Client: The target is a phosphotyrosine protein phosphatase from Sphingomonadales: MKKVLFVCSQNRLRSPTAEQIFADHPGIEVSSAGTNADADNPLTPELVRWADMIFVMERTHREKLQRRFRGDLKSARIICLSIPDDYAFMDDGLVRLLRAKVGPHLPWKQPYQVVSGFSLATAPSPPHIRA

The starting nanobody, numbered sequentially, is: QVQLVESGGGLVQAGGSLRLSCTASGYTLSDTIMAWYRQAPGKERELVAAINRDGITGYADSVKGRFTISRDNTKNTVSLQMDSLKPEDTAVYYCNARAKLEDRPPRETFWGQGTQVTVSS

This is the structural model for those sequences.
């Protein structure tokens, strides 16, 4: 189970949208946090140590994360999505952008792999989030 | 112990309406993100609607304009008003909450058991 953390400033719009739309993605456990002390879920050393992958929305979020939590990051991958603070929670454009930019980095098990030779795509399908 | 209980599902004719309700016990949901998901037989579960703590909502394209998510923090509930129902809306509908428990990162995910909605033509 890969542990994935989404980070923006306030944890109110962008990172909670990512958390919600990937909540049912197979093979991952998701959370979100904010870099600001008054964020809904502020970053903590425990949360940073928990993560195997960290998606930040902007370069400044990566800089704050690396500066403040250097000892806690260990081997976590940090990926900057370059998604500006222009979107409301669950905005259609934000959802499409998150799926396009985050999806390639997630562990995928193809839910209907017919070339396996065992049966047509009867393996449990992960929930797809369509907002 | 946090539990989510859905209600309000049933059988309805196409063009009809239903209102789903989800009540939490064992935790106050006022600072959480609440959502409804659905899963039709043989299909993947999909996000239908979500509402954040500030009341900002988002909807899947397939339900936009027909469904309305709302929350009532005094009753610790989230609701889904479903209007202009179509046969393709037939599914089990699941309530979802993501809550921060004091002693644990990350946020924990809670699911209801689901409520069946069947739309006949």
């Amino acid at each position: 189970m890969k542990k994935v953390l989404f980070v923006c400033s306030q944890n109110r719009l962008r990172s909670p949208t990512a958390e919600q739309i990937f909540a049912d993605h197979p093979g991952i456990e998701v959370s979100s946090a904010g870099t600001n002390a008054d964020a809904d879920n502020p970053l903590t050393p425990e949360l940073v140590r928990w993560a195997d992958m960290i998606f930040v929305m902007e370069r400044t979020h990566r800089e704050k994360l690396q500066r403040r939590f250097r000892g806690d990051l260990k081997s976590a991958r940090i990926i900057c999505l370059s998604i500006p603070d222009d979107y409301a929670f669950m905005d259609d454009g934000l959802v499409r952008l998150l799926r396009a930019k985050v999806g390639p980095h997630l562990p995928w098990k193809q839910p209907y792999q017919v070339v396996s030779g065992f049966s047509l795509a009867t393996a449990p399908s992960p929930p797809h989030i369509r907002a | 112990q946090v539990q989510l209980v859905e209600s309000g599902g049933g059988l309805v004719q196409a063009g009809g309406s239903l209102r789903l309700s989800c009540t939490a016990s064992g935790y106050t949901l006022s600072d959480t993100i609440m959502a409804w998901y659905r899963q039709a037989p043989g299909k993947e579960r999909e996000l239908v609607a979500a509402i954040n703590r500030d009341g900002i909502t988002g909807y899947a394209d397939s339900v936009k304009g027909r469904f309305t998510i709302s929350r009532d923090n005094t009753k610790n509930t989230v609701s889904l008003q479903m209007d202009s129902l179509k046969p393709e809306d037939t599914a089990v509908y699941y309530c979802n909450a993501r809550a921060k428990l004091e002693d644990r990162p990350p946020r924990e995910t809670f699911w209801g058991q689901g409520t069946q909605v069947t739309v006949s033509s």

Consultant: All structures and effects here come from computer prediction, so real binding may differ.

Client: In the binder's CDR2, G58 and Y59 graze target M90 and D92 respectively, while P106 in CDR3 rests against target W50. What does G58F+Y59F+P106V do to affinity?

Consultant: It reduces predicted affinity, so the starting design remains the running best. F58 packs against target M90 and V106 against S31 and W50, but F59 makes no lasting contact. The binder shifts, losing framework contacts with target Q20 and D24, which probably outweighs the added packing.

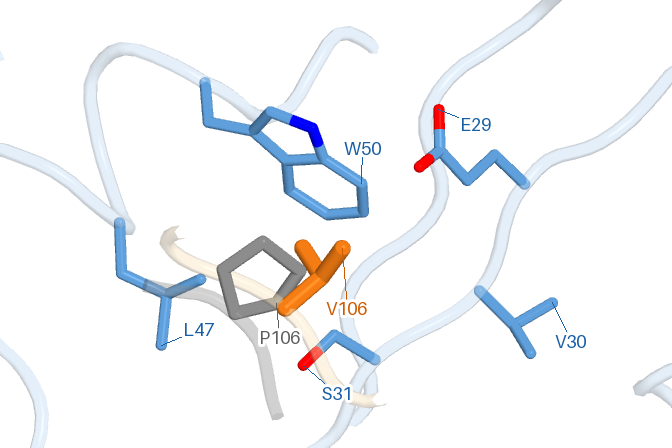
P106V near target S31 and W50, with the old side chain gray, the new one orange and target residues blue. Here and below, any dashes link polar atoms that lie close in one sampled model; a bond that most other predictions lack is treated as absent in the text.

Client: Binder I33, in CDR1, packs against target P16 and F89. R107, in CDR3, forms a salt bridge with target E19 and hydrogen bonds with N11 and S32. Would I33A+G58N+R107W disrupt binding?

Consultant: Yes, predicted binding is badly disrupted, and no reliable complex emerges. Lost packing, lost charge or crowding at 58 could each contribute.

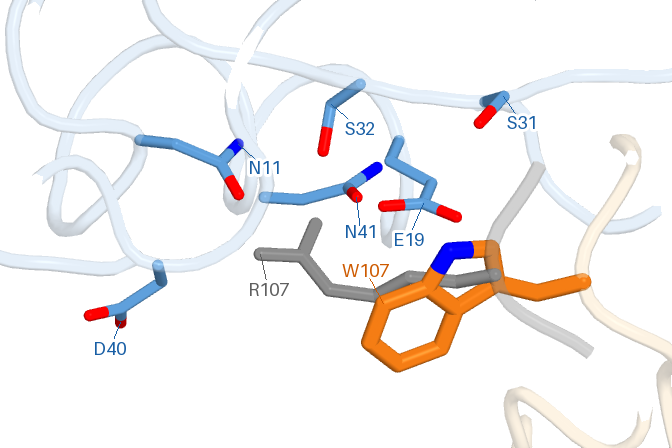
R107W near target N11, E19 and S32.

Client: Binder P105, in CDR3, lies against target L47. Judge I33T+P105V: does binding drop?

Consultant: No, predicted binding climbs, making this the running best. T33 packs against target Q20 and F89, and V105 against E46, L47 and W50, although binder R107 loses its bond to target N11. Valine's broader cover of that largely hydrophobic patch may help, but its share is unknown.

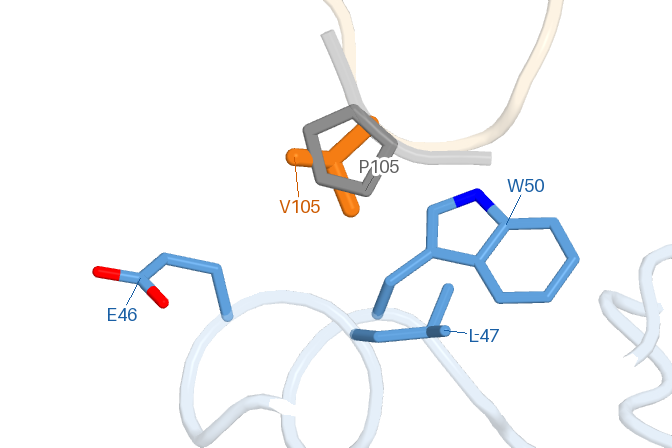
P105V near target E46, L47 and W50.

Client: In CDR2, N52 touches target F89 and D54 forms a salt bridge with target R12; T109 in CDR3 has no stable partner. How does N52L+D54S+T109N affect affinity?

Consultant: It raises predicted affinity and becomes the running best. L52 packs against target P16 and F89, N109 hydrogen bonds to the A23 backbone, and S54 only brushes R12 and D40. The binder shifts: its R98 trades a bond to target Q20 for contacts with A23 and the V30 backbone, and its T33 leaves F89. Leucine suits a nonpolar patch, and the gains together apparently outweigh the lost salt bridge.

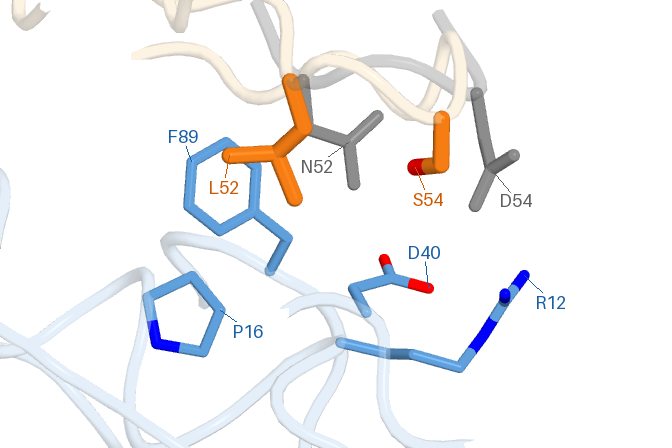
N52L and D54S near target R12, P16, D40 and F89.

Client: Binder A35 in CDR1, R53 in CDR2 and Y59 lightly touch target Q20, D40 and M90, respectively. Would A35K+R53S+Y59F disrupt binding?

Consultant: Yes, modelled binding suffers severely, with no dependable placement on the target. A long, charged lysine may not fit alanine's space beside target Q20, though the other mutations could share responsibility.

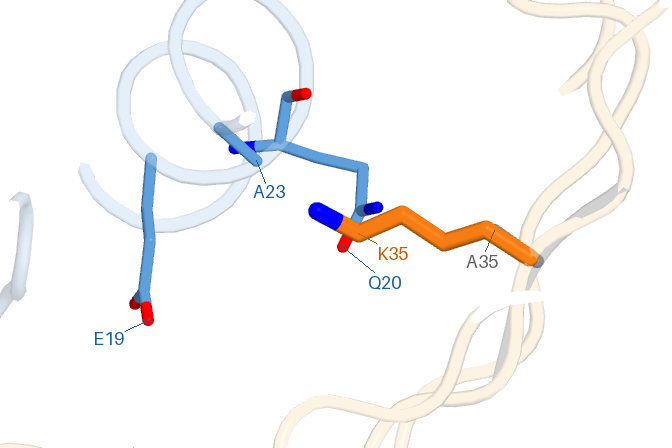
A35K near target E19, Q20 and A23, with the mutant overlaid on the running best's pose.

Client: Binder V105 now just brushes target L47, P106 rests on W50, and R107 pairs with E19. Does binding drop with V105I+P106G+R107H?

Consultant: No, it is expected to hold steady, and the running best stays. I105 packs against target E46, L47 and W50, G106 makes little contact, and H107 hydrogen bonds to E19 and S31. These gains may offset the lost proline packing and salt bridge.

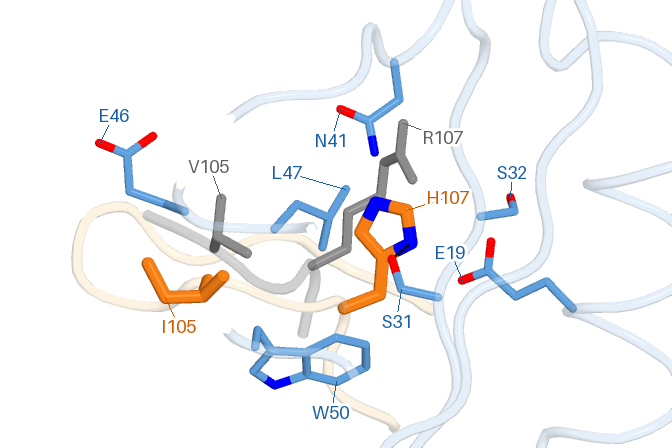
R107H and V105I near target E19, S31, L47 and W50.

Client: Those same binder residues 106 and 107 change again, along with N109, which bonds to the target's A23 backbone. What does P106S+R107Y+N109S do to affinity?

Consultant: It leaves predicted affinity about the same and is not kept. S106 still packs against target W50, while Y107 and S109 make only glancing contacts. Neither the salt bridge from 107 nor the bond from 109 seems essential.

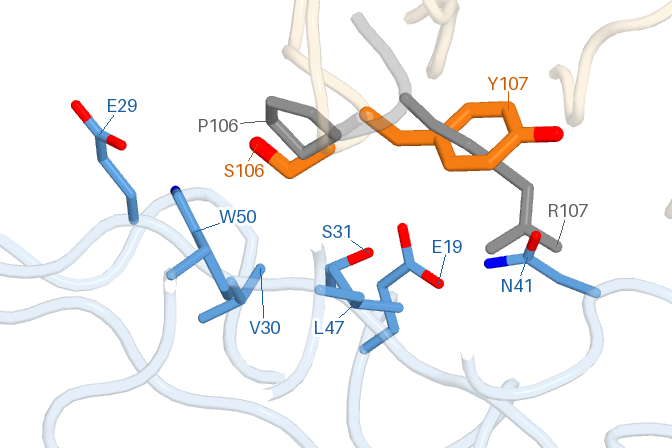
R107Y and P106S near target E19, S31 and W50.

Client: Binder R98, in CDR3, forms a salt bridge with target E19, packs against A23 and bonds to the V30 backbone. G58 skims target F89 and M90, and P106 meets W50. Would G58L+R98N+P106I disrupt binding?

Consultant: Yes, heavily: the prediction finds no convincing complex. Short, neutral asparagine is unlikely to replace arginine's contacts, but added bulk at 58 or 106 may also matter.

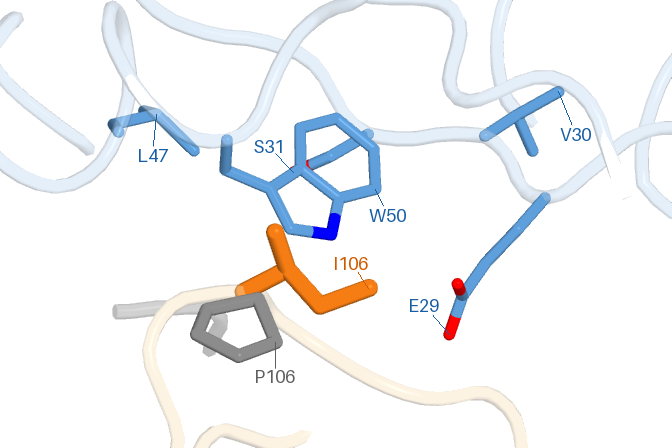
P106I near target E29, S31 and W50.

Client: Binder G58 and Y59 both skim target M90, and P106 lies on W50. Judge G58Q+Y59Q+P106G: does binding drop?

Consultant: Yes, predicted binding drops steeply, leaving no trustworthy pose. P106G was tolerated in an earlier combination, so suspicion falls on CDR2, where 58 may need glycine's small size or flexibility.

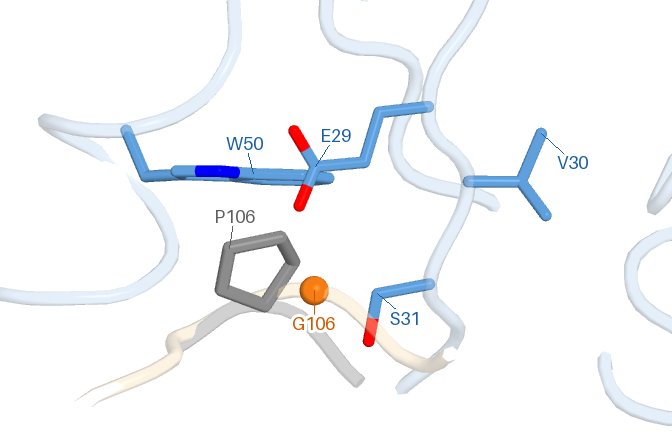
P106G near target E29, S31 and W50.

Client: In CDR2, R53 and T57 lightly touch target D40 and F89, respectively, while R107 keeps its salt bridge to target E19. What does R53K+T57I+R107P do to affinity?

Consultant: It raises computed affinity, giving a new running best. K53 and I57 remain light contacts, and P107 only brushes target E19, V30 and S31, so the contacts do not explain the gain. Proline might stiffen CDR3 in a useful shape.

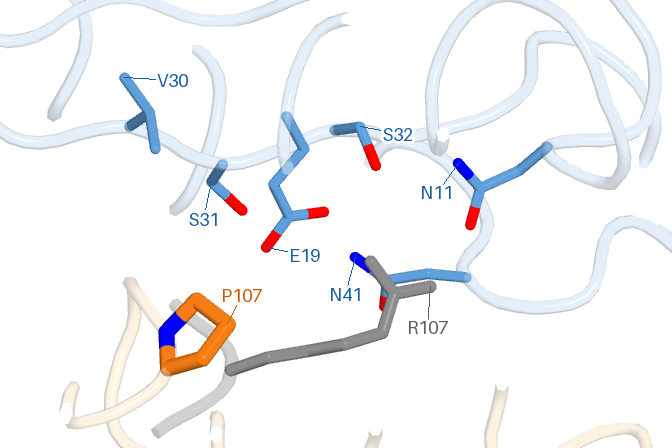
R107P near target E19, V30 and S31.

Client: In CDR3, N96 hydrogen bonds to target Q20, and K100 to target N41. Would N96L+K100S disrupt binding?

Consultant: No, predicted binding looks undisturbed, and the running best stands. L96 merely grazes target Q20, and S100 has no lasting partner. Binder R45 and A50 gain packing against target D24 and Q20, perhaps compensating for both lost bonds.

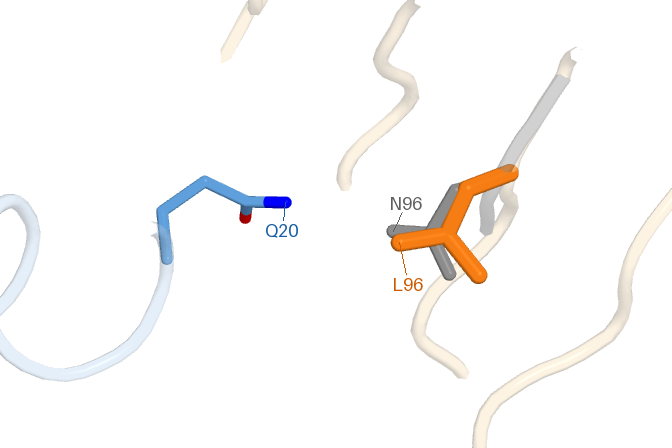
N96L near target Q20.

Client: Binder L52 packs against target P16 and F89, P106 against E29 and W50, and N109 bonds to A23. Does binding drop with L52Y+P106H+N109S?

Consultant: Yes, it drops sharply in the prediction. Yet Y52 keeps leucine's partners, reaches target R12 and D40 and hydrogen bonds to N11, while H106 bonds to W50. S109 loses its bond, and binder L47 leaves target I21. These contacts hardly explain so large a fall. N109S was tolerated before, so the bulkier rings may fit poorly.

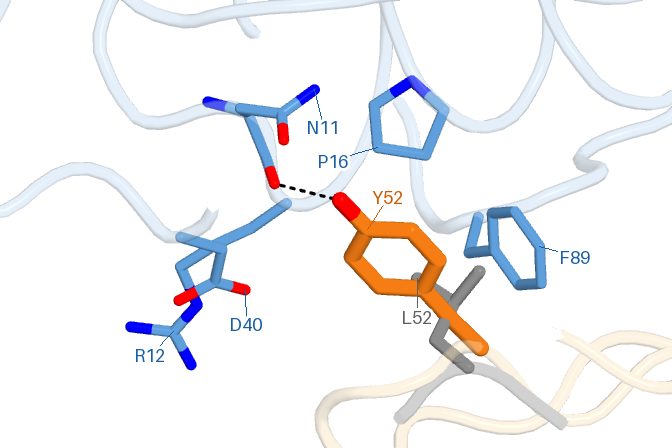
L52Y near target N11, R12, P16 and F89.

Client: Binder S54 brushes target R12 and D40, N96 bonds to Q20, and R98 holds E19, A23 and V30. How does S54D+N96E+R98T affect affinity?

Consultant: It greatly reduces expected affinity, and no credible pose remains. Earlier designs accommodated D54, so the likelier problem is removing a positive charge and adding a negative one near acidic target E19.

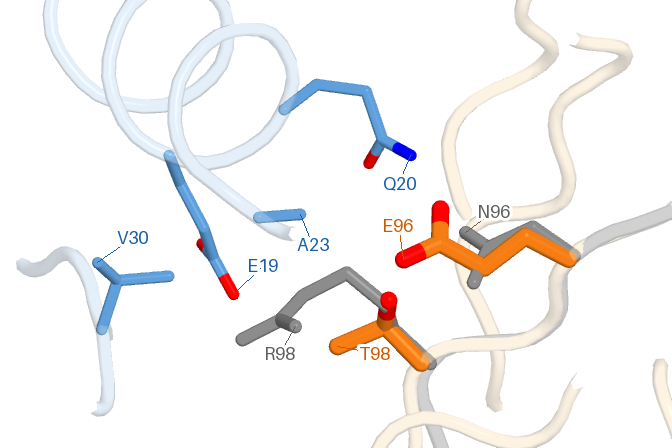
R98T and N96E near target E19, Q20, A23 and V30, with the mutant overlaid on the running best's pose.

Client: I56, in CDR2, packs against target R12, L13 and F89, and K100 bonds to target N41. Would I56Q+K100Q disrupt binding?

Consultant: Yes, predicted binding is much weaker. Q56 only grazes isoleucine's partners, and Q100 makes no consistent contact. Losing the K100 bond was tolerated earlier, which points to lost hydrophobic packing at 56.

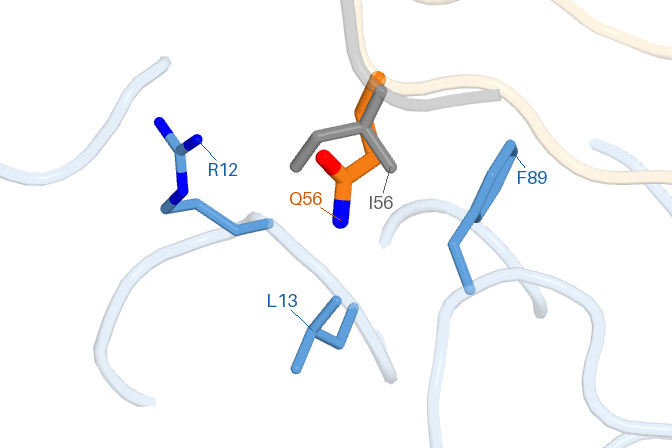
I56Q near target R12, L13 and F89.

Client: Binder G58 sits beside target F89 and M90, and P106 against E29 and W50. Judge G58I+P106S: does binding drop?

Consultant: Yes, modelled binding falls dramatically, with no reliable complex. P106S was tolerated in another background, whereas every mutant replacing G58 fares worse. That implicates position 58, though it never changes alone.

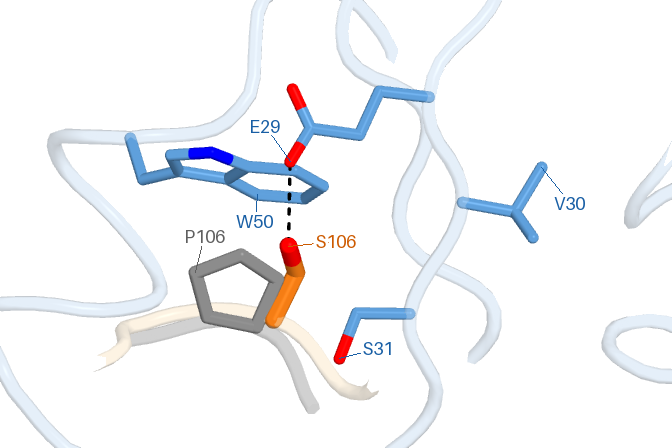
P106S near target E29, S31 and W50.

Client: Which design is best overall?

Consultant: The one carrying I33T+N52L+R53K+D54S+T57I+P105V+R107P+T109N. It is predicted to bind far better than the start, with a confidently modelled interface: QVQLVESGGGLVQAGGSLRLSCTASGYTLSDTTMAWYRQAPGKERELVAAILKSGIIGYADSVKGRFTISRDNTKNTVSLQMDSLKPEDTAVYYCNARAKLEDRVPPENFWGQGTQVTVSS

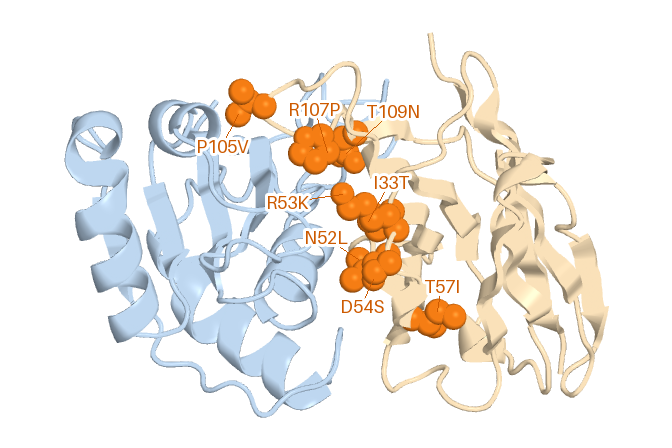
The final complex, with the target pale blue, the binder pale orange and side chains that differ from the start as orange spheres.

Client: What does this target want from a binder?

Consultant: The predictions favor hydrophobic cover on two patches: binder L52 and I56 around target P16, L13 and F89, and V105 and P106 around target L47 and W50. Between them, they favor arginine at 98, pairing with target E19 and bonding to the V30 backbone. The framework contributes too, with Y37 hydrogen bonding to target Q20, R45 pairing with D24, and L47 packing against I21 and M90.

Binder 107 needs no salt bridge, and the hydrogen bonds from 96, 100 and 109 appear dispensable. The predictions argue against replacing G58 or R98 and, more tentatively, against lysine at 35, tyrosine at 52, glutamine at 56 or an acid at 96. Since mutations always come in groups, these preferences are inferences.